# Mutating a nanobody against a cupin barrel protein

The target is the Cupin 2 conserved barrel domain protein from Aminomonas paucivorans.

Target sequence: MEERTVRAWTRAETERREGDPHPRFPGVTLKERADGAVRVLTVRVEPDREIGTHRHEREWEIHQVLEGRGCLETEEGTFPYEPGAGTRIPPRVSHRVAAGPEGLLLLAVFAPQDASA

Starting nanobody, numbered sequentially along the chain: QVQLVESGGGLVQPGGSLRLSCVASGFTLGDYSMNWFRQAPGKEREFVAGVNGRSGIKYYADSVKGRFTVSRDDAKNTVYLQMNSLKPEDTGVYYCKRLDADTLRSLWGQGTQVTVSS

Predicted structure:
């Protein structure tokens, strides 16, 4: 049922600052846009704050930078984040997101690793 | 069955107080972040207050700072929201939410109505 419902949100809603405090990383706020098998969050990282090194065991993670600047750090390299930048992070790849002086606003999508096993 | 059940809502005059309860079943509060959201008609759900399970740090939306207090009682597996100095703007359905620190998955309660009017 929930996977068959269109979820829509506006630019104004995307830009709102309210949301869950991230359970692990101070200065990071999460706003759920869609739940279910494919999850969609908007994630705000305050100036000079970070989403510290972590990984997701069973999900692809996709980022699209909406506002601000920073970077994604992985063992394979560092990728600049600026408006329009995007990344796709495989399951079990450790990564860290660092915001610059203006902070970051990201769209984050979590898609299940194919669980055809 | 894993669920959250809110209670304690009602009708109250401006300046009054209410205490909301959120009882967890099928899991223990543990290290989960337990958050309160509210939703006024025609608006999206907005964060009100929460408590981090591991650190115990409490967070409040600017609109409720100094008036609301979030707390938890692990022995009763219950989260509370003490709401003081209530205003008409506080009217809405109040939801309790469990946020998993690792997966960031949410579990929502059914909500309890709070109405502040003269």
């Amino acid at each position: 049922m929930e996977e068959r419902t269109v979820r829509a949100w506006t630019r104004a809603e995307t830009e709102r600052r309210e949301g869950d405090p991230h359970p692990r990383f101070p200065g990071v706020t999460l706003k759920e846009r869609a739940d279910g098998a494919v999850r969609v969050l908007t994630v705000r990282v305050e100036p000079d704050r970070e989403i510290g090194t972590h990984r997701h065991e069973r999900e692809w993670e996709i980022h699209q930078v909406l506002e601000g600047r920073g970077c994604l750090e992985t063992e394979e390299g560092t990728f600049p984040y600026e408006p329009g930048a995007g990344t796709r992070i495989p399951p079990r790849v450790s990564h860290r997101v660092a915001a610059g002086p203006e902070g970051l606003l990201l769209l984050a999508v979590f898609a299940p690793q194919d669980a055809s096993a | 069955q894993v669920q959250l059940v809110e209670s304690g809502g009602g009708l109250v005059q401006p300046g009054g107080s209410l205490r909301l309860s959120c009882v967890a079943s099928g899991f223990t509060l543990g290290d989960y972040s337990m958050n309160w959201f509210r939703q006024a008609p025609g608006k999206e759900r907005e964060f009100v207050a929460g408590v981090n399970g591991r650190s115990g740090i409490k967070y409040y939306a600017d609109s409720v700072k100094g008036r609301f207090t979030v707390s938890r009682d692990d022995a009763k597996n219950t989260v509370y929201l003490q709401m003081n100095s209530l205003k008409p703007e506080d009217t809405g359905v109040y939801y309790c939410k469990r946020l998993d620190a690792d997966t960031l998955r949410s579990l929502w309660g059914q909500g309890t109505q709070v109405t502040v009017s003269s």

All structures and effects here are computed rather than measured, and each outcome comes from comparing predicted interfaces.

## Mutant 1

The starting nanobody is the baseline, the design to beat, until a mutant replaces it. L104D puts a charge in CDR3, where Leu104 rests against the target's Pro23 and Leu30.

Computed binding goes down sharply, and the mutation is dropped. The model cannot place this mutant reliably, probably because burying a carboxylate among nonpolar side chains costs it water and offers nothing in return.

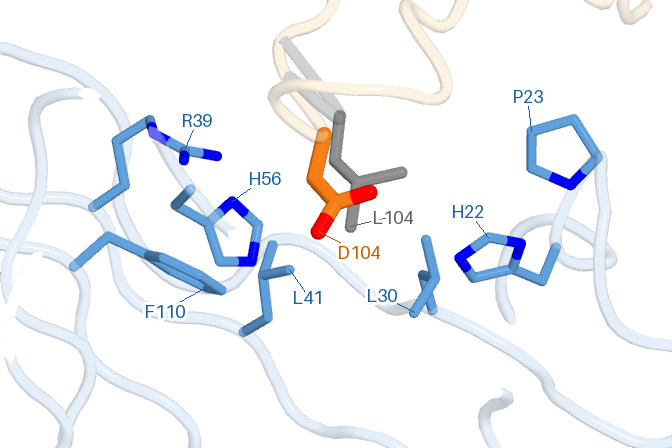
L104D (old side chain gray, new one orange) is shown with the target's residues in blue, including Pro23, Leu30 and Leu41. Here and below, any dashes link polar atoms that lie close in one sampled model; the discussion ignores those that don't recur across predictions.

## Mutant 2

N52V, R105E and S106K come together. In CDR2, Asn52 hydrogen-bonds to the target backbone at Pro23. In CDR3, Arg105 forms salt bridges with the target's Asp35 and Glu59, while Ser106 hydrogen-bonds to the target's Glu32.

The result is a large predicted loss, with no trustworthy binding mode. Turning position 105 negative beside acidic partners is a plausible cause, although the other mutations may contribute.

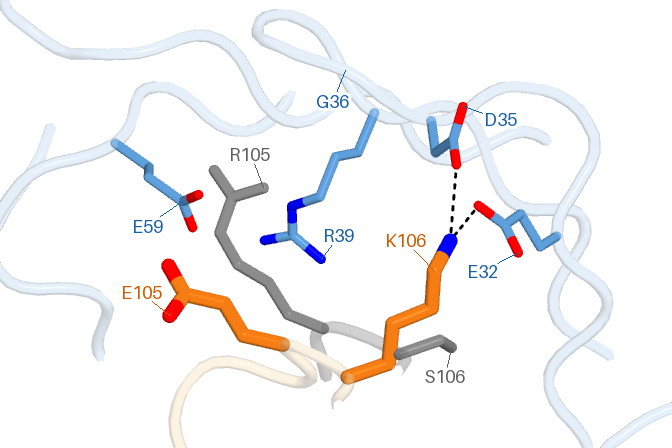
R105E and S106K are shown with the target's Glu32, Asp35, Arg39 and Glu59.

## Mutant 3

N52L replaces the amide that bonds to the target's Pro23 backbone. L99M changes a CDR3 leucine lying against the target's Asp20 and Pro23.

This pair is expected to reduce affinity and is not kept. Leu52 packs against Pro23, and Met99 also reaches the target's Leu30, but the hydrogen bond is gone. So is the salt bridge from framework Glu44 to the target's Arg33. The added nonpolar contact may not repay those polar losses.

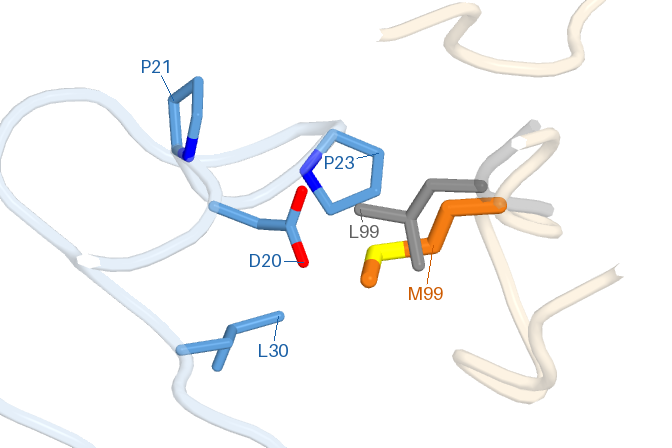
L99M is shown with the target's Asp20, Pro21, Pro23 and Leu30.

## Mutant 4

Y59M removes a CDR2 ring that lies on the target's Pro21, and L99N makes the side chain over the target's Asp20 and Pro23 polar.

The combination is computed to be strongly unfavorable, leaving the complex's arrangement uncertain. Asparagine is probably a poor cover for a proline ring, but its effect cannot be separated from that of Met59.

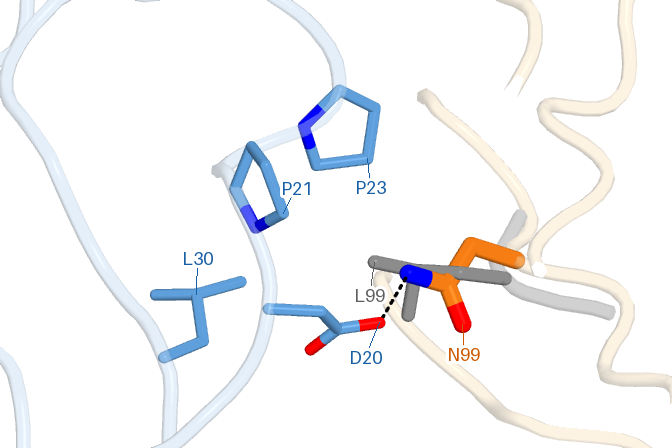
L99N is shown with the target's Asp20, Pro21, Pro23 and Leu30.

## Mutant 5

S33L and A101L enlarge small residues near the target's Pro23: Ser33 in CDR1 grazes it, and Ala101 in CDR3 packs against it. R105K shortens the arginine that pairs with the target's Asp35 and Glu59 and bonds to its Gly36 backbone.

The modelled interaction gets much weaker, and no dependable placement emerges. The leucines may crowd Pro23, or lysine may keep the charge without matching arginine's spread of hydrogen bonds. The baseline stands.

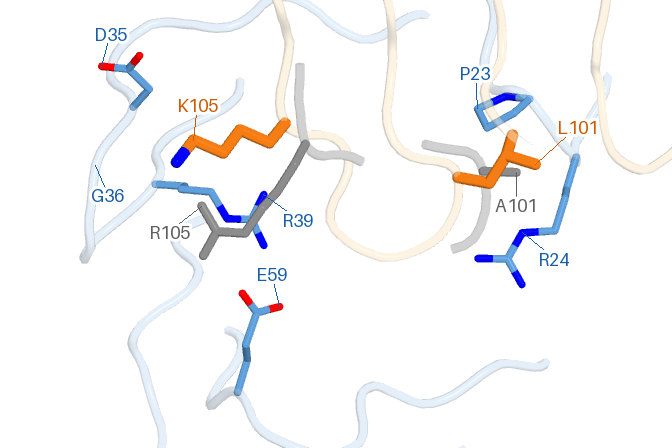
R105K and A101L are shown with the target's Pro23, Arg24, Asp35, Gly36 and Glu59.

## Mutant 6

D102G removes a CDR3 side chain that only brushes the target's Arg24 and His56.

Computed binding goes down, so Asp102 stays. Glycine retains just a faint contact with His56. So small a change in contacts explains little, though the aspartate may attract Arg24 from a distance or help stiffen the loop.

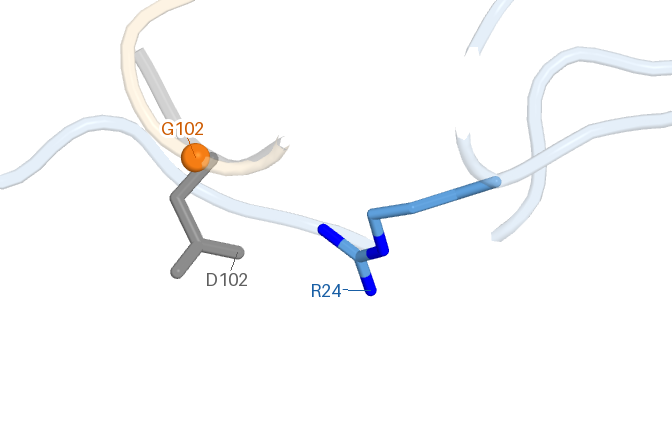
D102G is shown with the target's Arg24.

## Mutant 7

Y59D swaps the tyrosine on the target's Pro21 for a short acidic residue.

The mutation is computed to be favorable and enters the baseline. Asp59 still packs against Pro21, so that contact does not appear to need a ring. The only other change brings the nanobody's Glu44 near the like-charged Glu18 of the target, which leaves the gain unexplained.

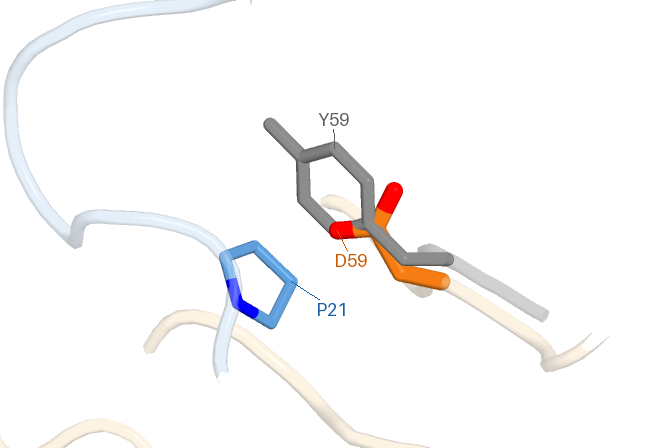
Y59D is shown with the target's Pro21.

## Mutant 8

G53P places proline at a CDR2 position with no lasting target contact. D59Y restores the tyrosine over the target's Pro21, and S106G removes a serine that now only skims the target's Glu32.

Together they are expected to enhance affinity, and this mutant becomes the baseline. Pro53 and Asn52 now both pack against the target's Pro23. Tyr59 lies on Pro21, Gly106 makes no consistent contact, and the nanobody's Glu44 is no longer close to the target's Glu18. Proline may firm up CDR2 while adding nonpolar surface, but the credit belongs to the set.

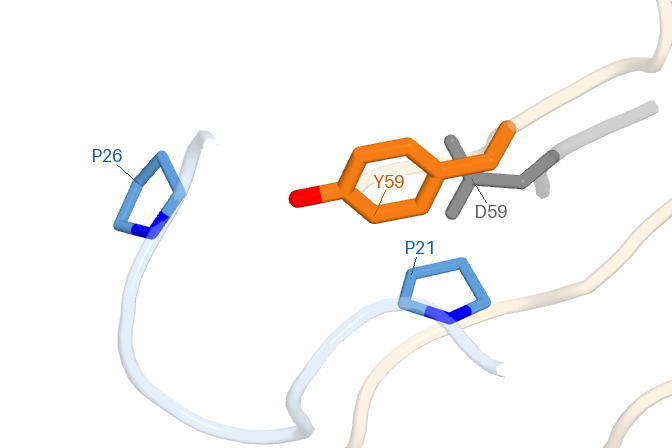
D59Y is shown with the target's Pro21 and Pro26.

## Mutant 9

K58T alters a CDR2 residue with no regular target partner. L104G deletes the side chain that, in this baseline, nestles among the target's His22, Pro23, Leu30 and Leu41.

A large predicted loss follows, and the model finds no convincing complex. Emptying that largely nonpolar pocket is the likelier cause, although this pair alone cannot establish it.

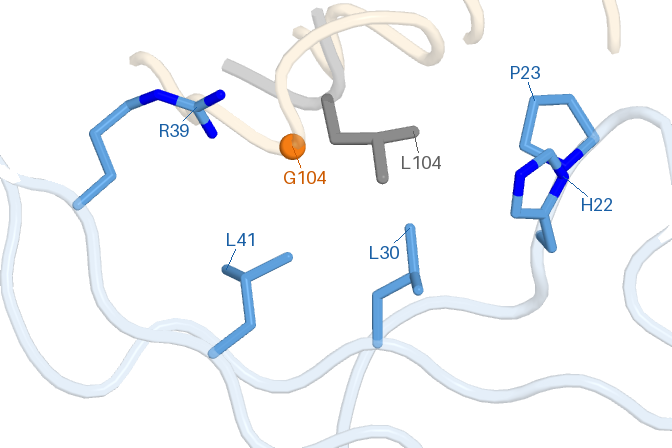
L104G is shown with the target's His22, Pro23, Leu30, Arg39 and Leu41.

## Mutant 10

S33Q lengthens a serine that now packs against the target's Pro23. T103E adds charge to a CDR3 residue whose backbone bonds to the target's Arg39, and L104V shortens the pocket-filling leucine.

The modelled interaction gets weaker, and the baseline is unchanged. Gln33 gains a hydrogen bond to the target's Pro21 backbone, but Glu103 sits near the target's negative Glu59. Val104 keeps His22 and Leu30 while losing Pro23 and Leu41, and the nanobody's Asn52 and Pro53 also stop packing against Pro23. Repulsion and looser packing could each outweigh the new polar contacts.

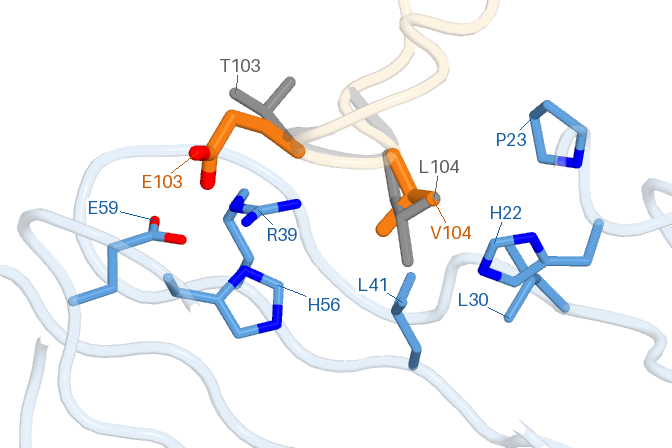
L104V and T103E are shown with the target's His22, Pro23, Leu30, Arg39, Leu41 and Glu59.

## Mutant 11

L104G now appears alone, removing the leucine held by the target's His22, Pro23, Leu30 and Leu41.

It is expected to reduce affinity greatly, again without a reliable binding mode, so K58T is not needed to explain mutant 9. With both aspartate and glycine faring so poorly, Leu104 looks like a hydrophobic anchor and is retained.

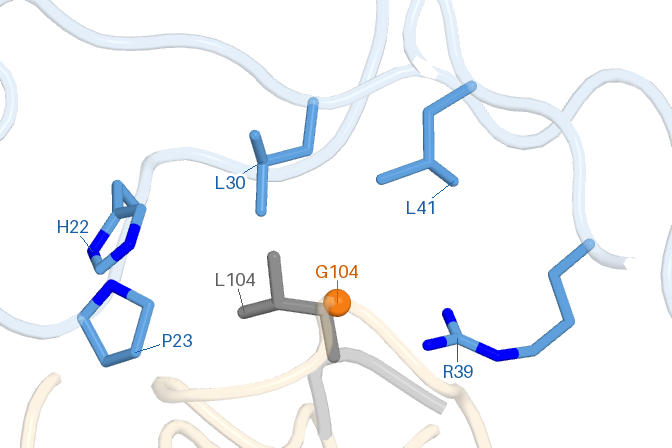
L104G is shown on its own with the target's His22, Pro23, Leu30, Arg39 and Leu41.

## Mutant 12

L29V in CDR1 and R54G in CDR2 shrink residues that have no sustained contact with the target.

Computed binding goes up, and both join the baseline. Neither new residue engages the target, but Lys97 in CDR3 gains a salt bridge to the target's Glu32. Any effect is presumably indirect, perhaps through loop shape. That bridge also forms in mutant 10, so it does not guarantee a predicted gain.

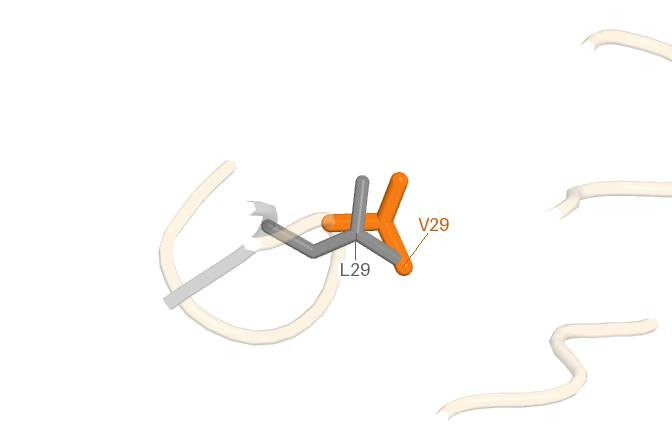
L29V is shown, with no target residue near enough to be drawn.

## Mutant 13

G106S returns the original serine to CDR3, replacing a glycine that lightly touches the target's Asp35.

The reversal is computed to be unfavorable, so Gly106 stays. Ser106 only brushes the target's Glu32, and the nanobody's Lys97 loses its bridge to that glutamate. Among other shifts, Asn52 loses the hydrogen bond it makes in the baseline to the target's His22 backbone. Glycine may leave room for Lys97 or permit a better loop conformation.

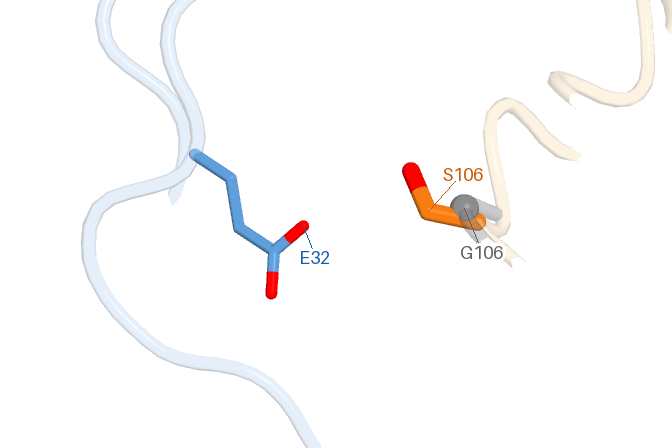
G106S is shown with the target's Glu32.

## Mutant 14

N52Q lengthens the asparagine that bonds to the target's His22 backbone and packs against Pro23. G106S again replaces the glycine near the target's Asp35.

Computed binding falls steeply. Gln52 bonds to the backbone of His22 and Pro23 but no longer packs against the proline. In CDR3, Lys97 loses the target's Glu32, Ala101 loses Arg24, and Arg105 loses Gly36. The drop exceeds that of G106S alone, suggesting that the longer amide adds a cost in this setting.

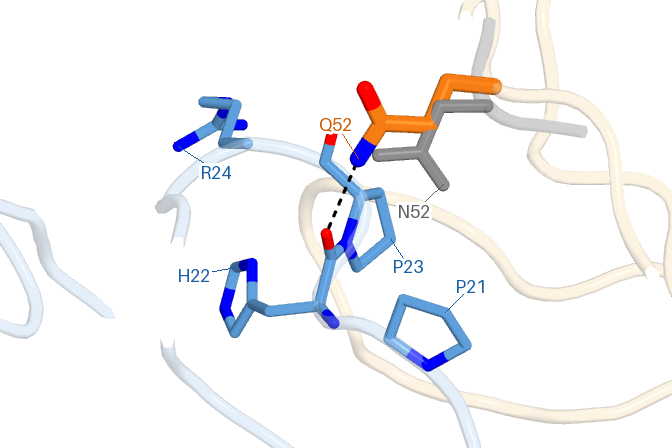
N52Q is shown with the target's Pro21, His22, Pro23 and Arg24.

## Mutant 15

N52Q, K58L and Y59V all fall in CDR2. Asn52 engages the target's His22 and Pro23, Lys58 has no stable partner, and Tyr59 covers the target's Pro21.

The outcome is a predicted loss, and none of them is kept. Gln52 holds the His22 bond but again gives up packing against Pro23, while Val59 still touches Pro21. Glutamine may be too long for this spot, though the other mutations could share the cost.

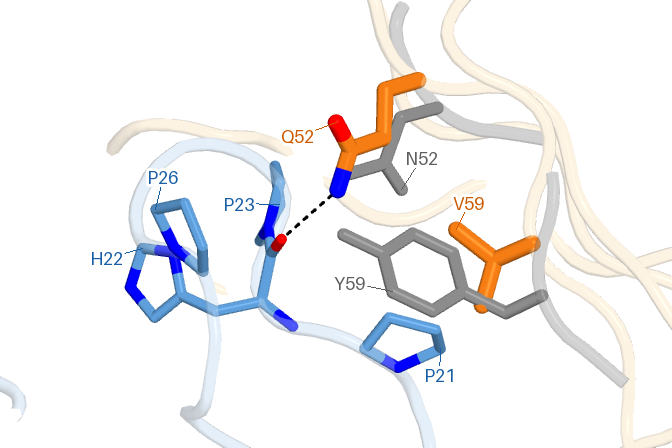
N52Q and Y59V are shown with the target's Pro21, His22, Pro23 and Pro26.

## Mutant 16

S33A removes the hydroxyl from the CDR1 serine that lies against the target's Pro23.

Affinity is expected to fall, and serine remains. Ala33 still packs against Pro23, but the nanobody's Pro53 no longer does, and Asn52 loses its bond to the target's His22. The hydroxyl may help position the neighboring CDR2.

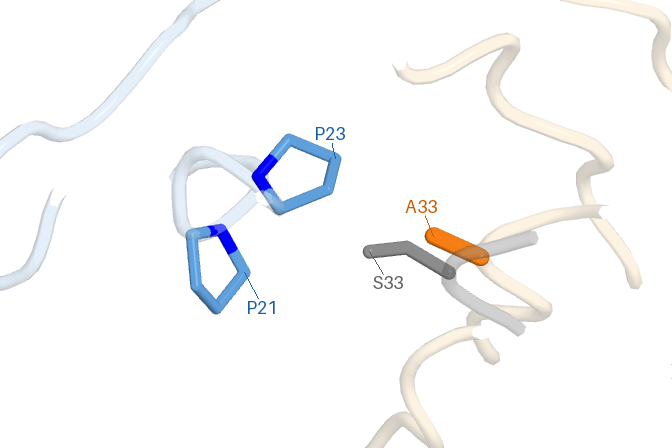
S33A is shown with the target's Pro21 and Pro23.

## Mutant 17

P53R exchanges the CDR2 proline resting on the target's Pro23 for a long, positive side chain.

The modelled interaction gets weaker. Arg53 lies against the target's Arg24 instead, bringing like charges together, and Asn52 loses its bond to the target's His22. Repulsion and the loss of proline's rigid fit are both plausible reasons.

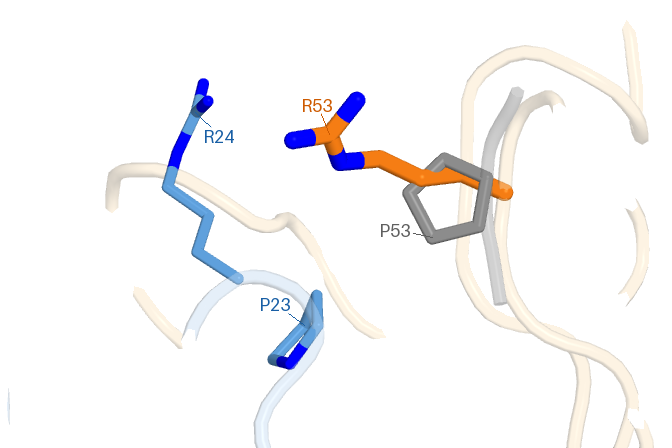
P53R is shown with the target's Pro23 and Arg24.

## What the predictions favor

The best design is mutant 12, which carries L29V, G53P, R54G and S106G. It has a confidently modelled interface and a large predicted gain over the starting nanobody.

Final sequence: QVQLVESGGGLVQPGGSLRLSCVASGFTVGDYSMNWFRQAPGKEREFVAGVNPGSGIKYYADSVKGRFTVSRDDAKNTVYLQMNSLKPEDTGVYYCKRLDADTLRGLWGQGTQVTVSS

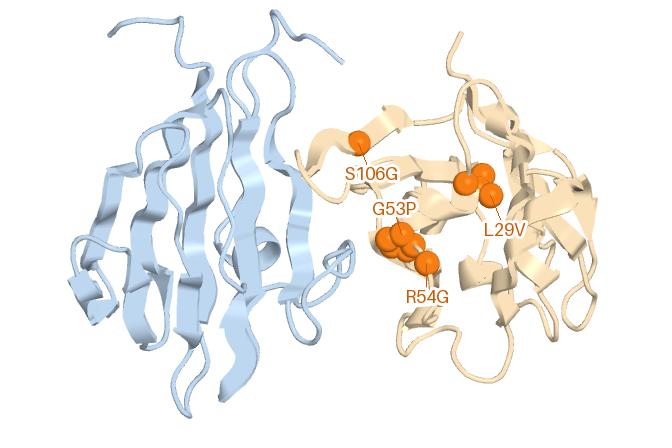
The whole final complex is shown with the target in pale blue, the nanobody in pale orange and side chains that differ from the start as orange spheres.

The predictions favor a close fit around the target's loop from Asp20 to Arg24. The nanobody's Leu104 fills the pocket formed by His22, Pro23, Leu30 and Leu41, and has the clearest support as an anchor. Its Ser33, Asn52, Pro53, Leu99 and Ala101 surround Pro23, with Asn52 also bonding to the target backbone. Position 59, over Pro21, appears more permissive, accepting tyrosine or aspartate.

Complementary polar groups frame this core. The nanobody's Lys97 pairs with the target's Asp20 and Glu32, Asp102 with Arg24, and Arg105 with Asp35. Glycine is preferred to serine at nanobody position 106. The framework also contributes, though it is never mutated here: Phe37 and Phe47 pack against the target's loop, while Glu44 and Glu46 pair with the target's Arg16.

The clearest things to avoid in the nanobody are aspartate or glycine at 104, arginine at 53, and trimming Ser33 or Asp102. Replacing Asn52, Leu99 or Arg105, or making position 103 acidic, also accompanies predicted losses, but only in combinations, so those warnings are less certain.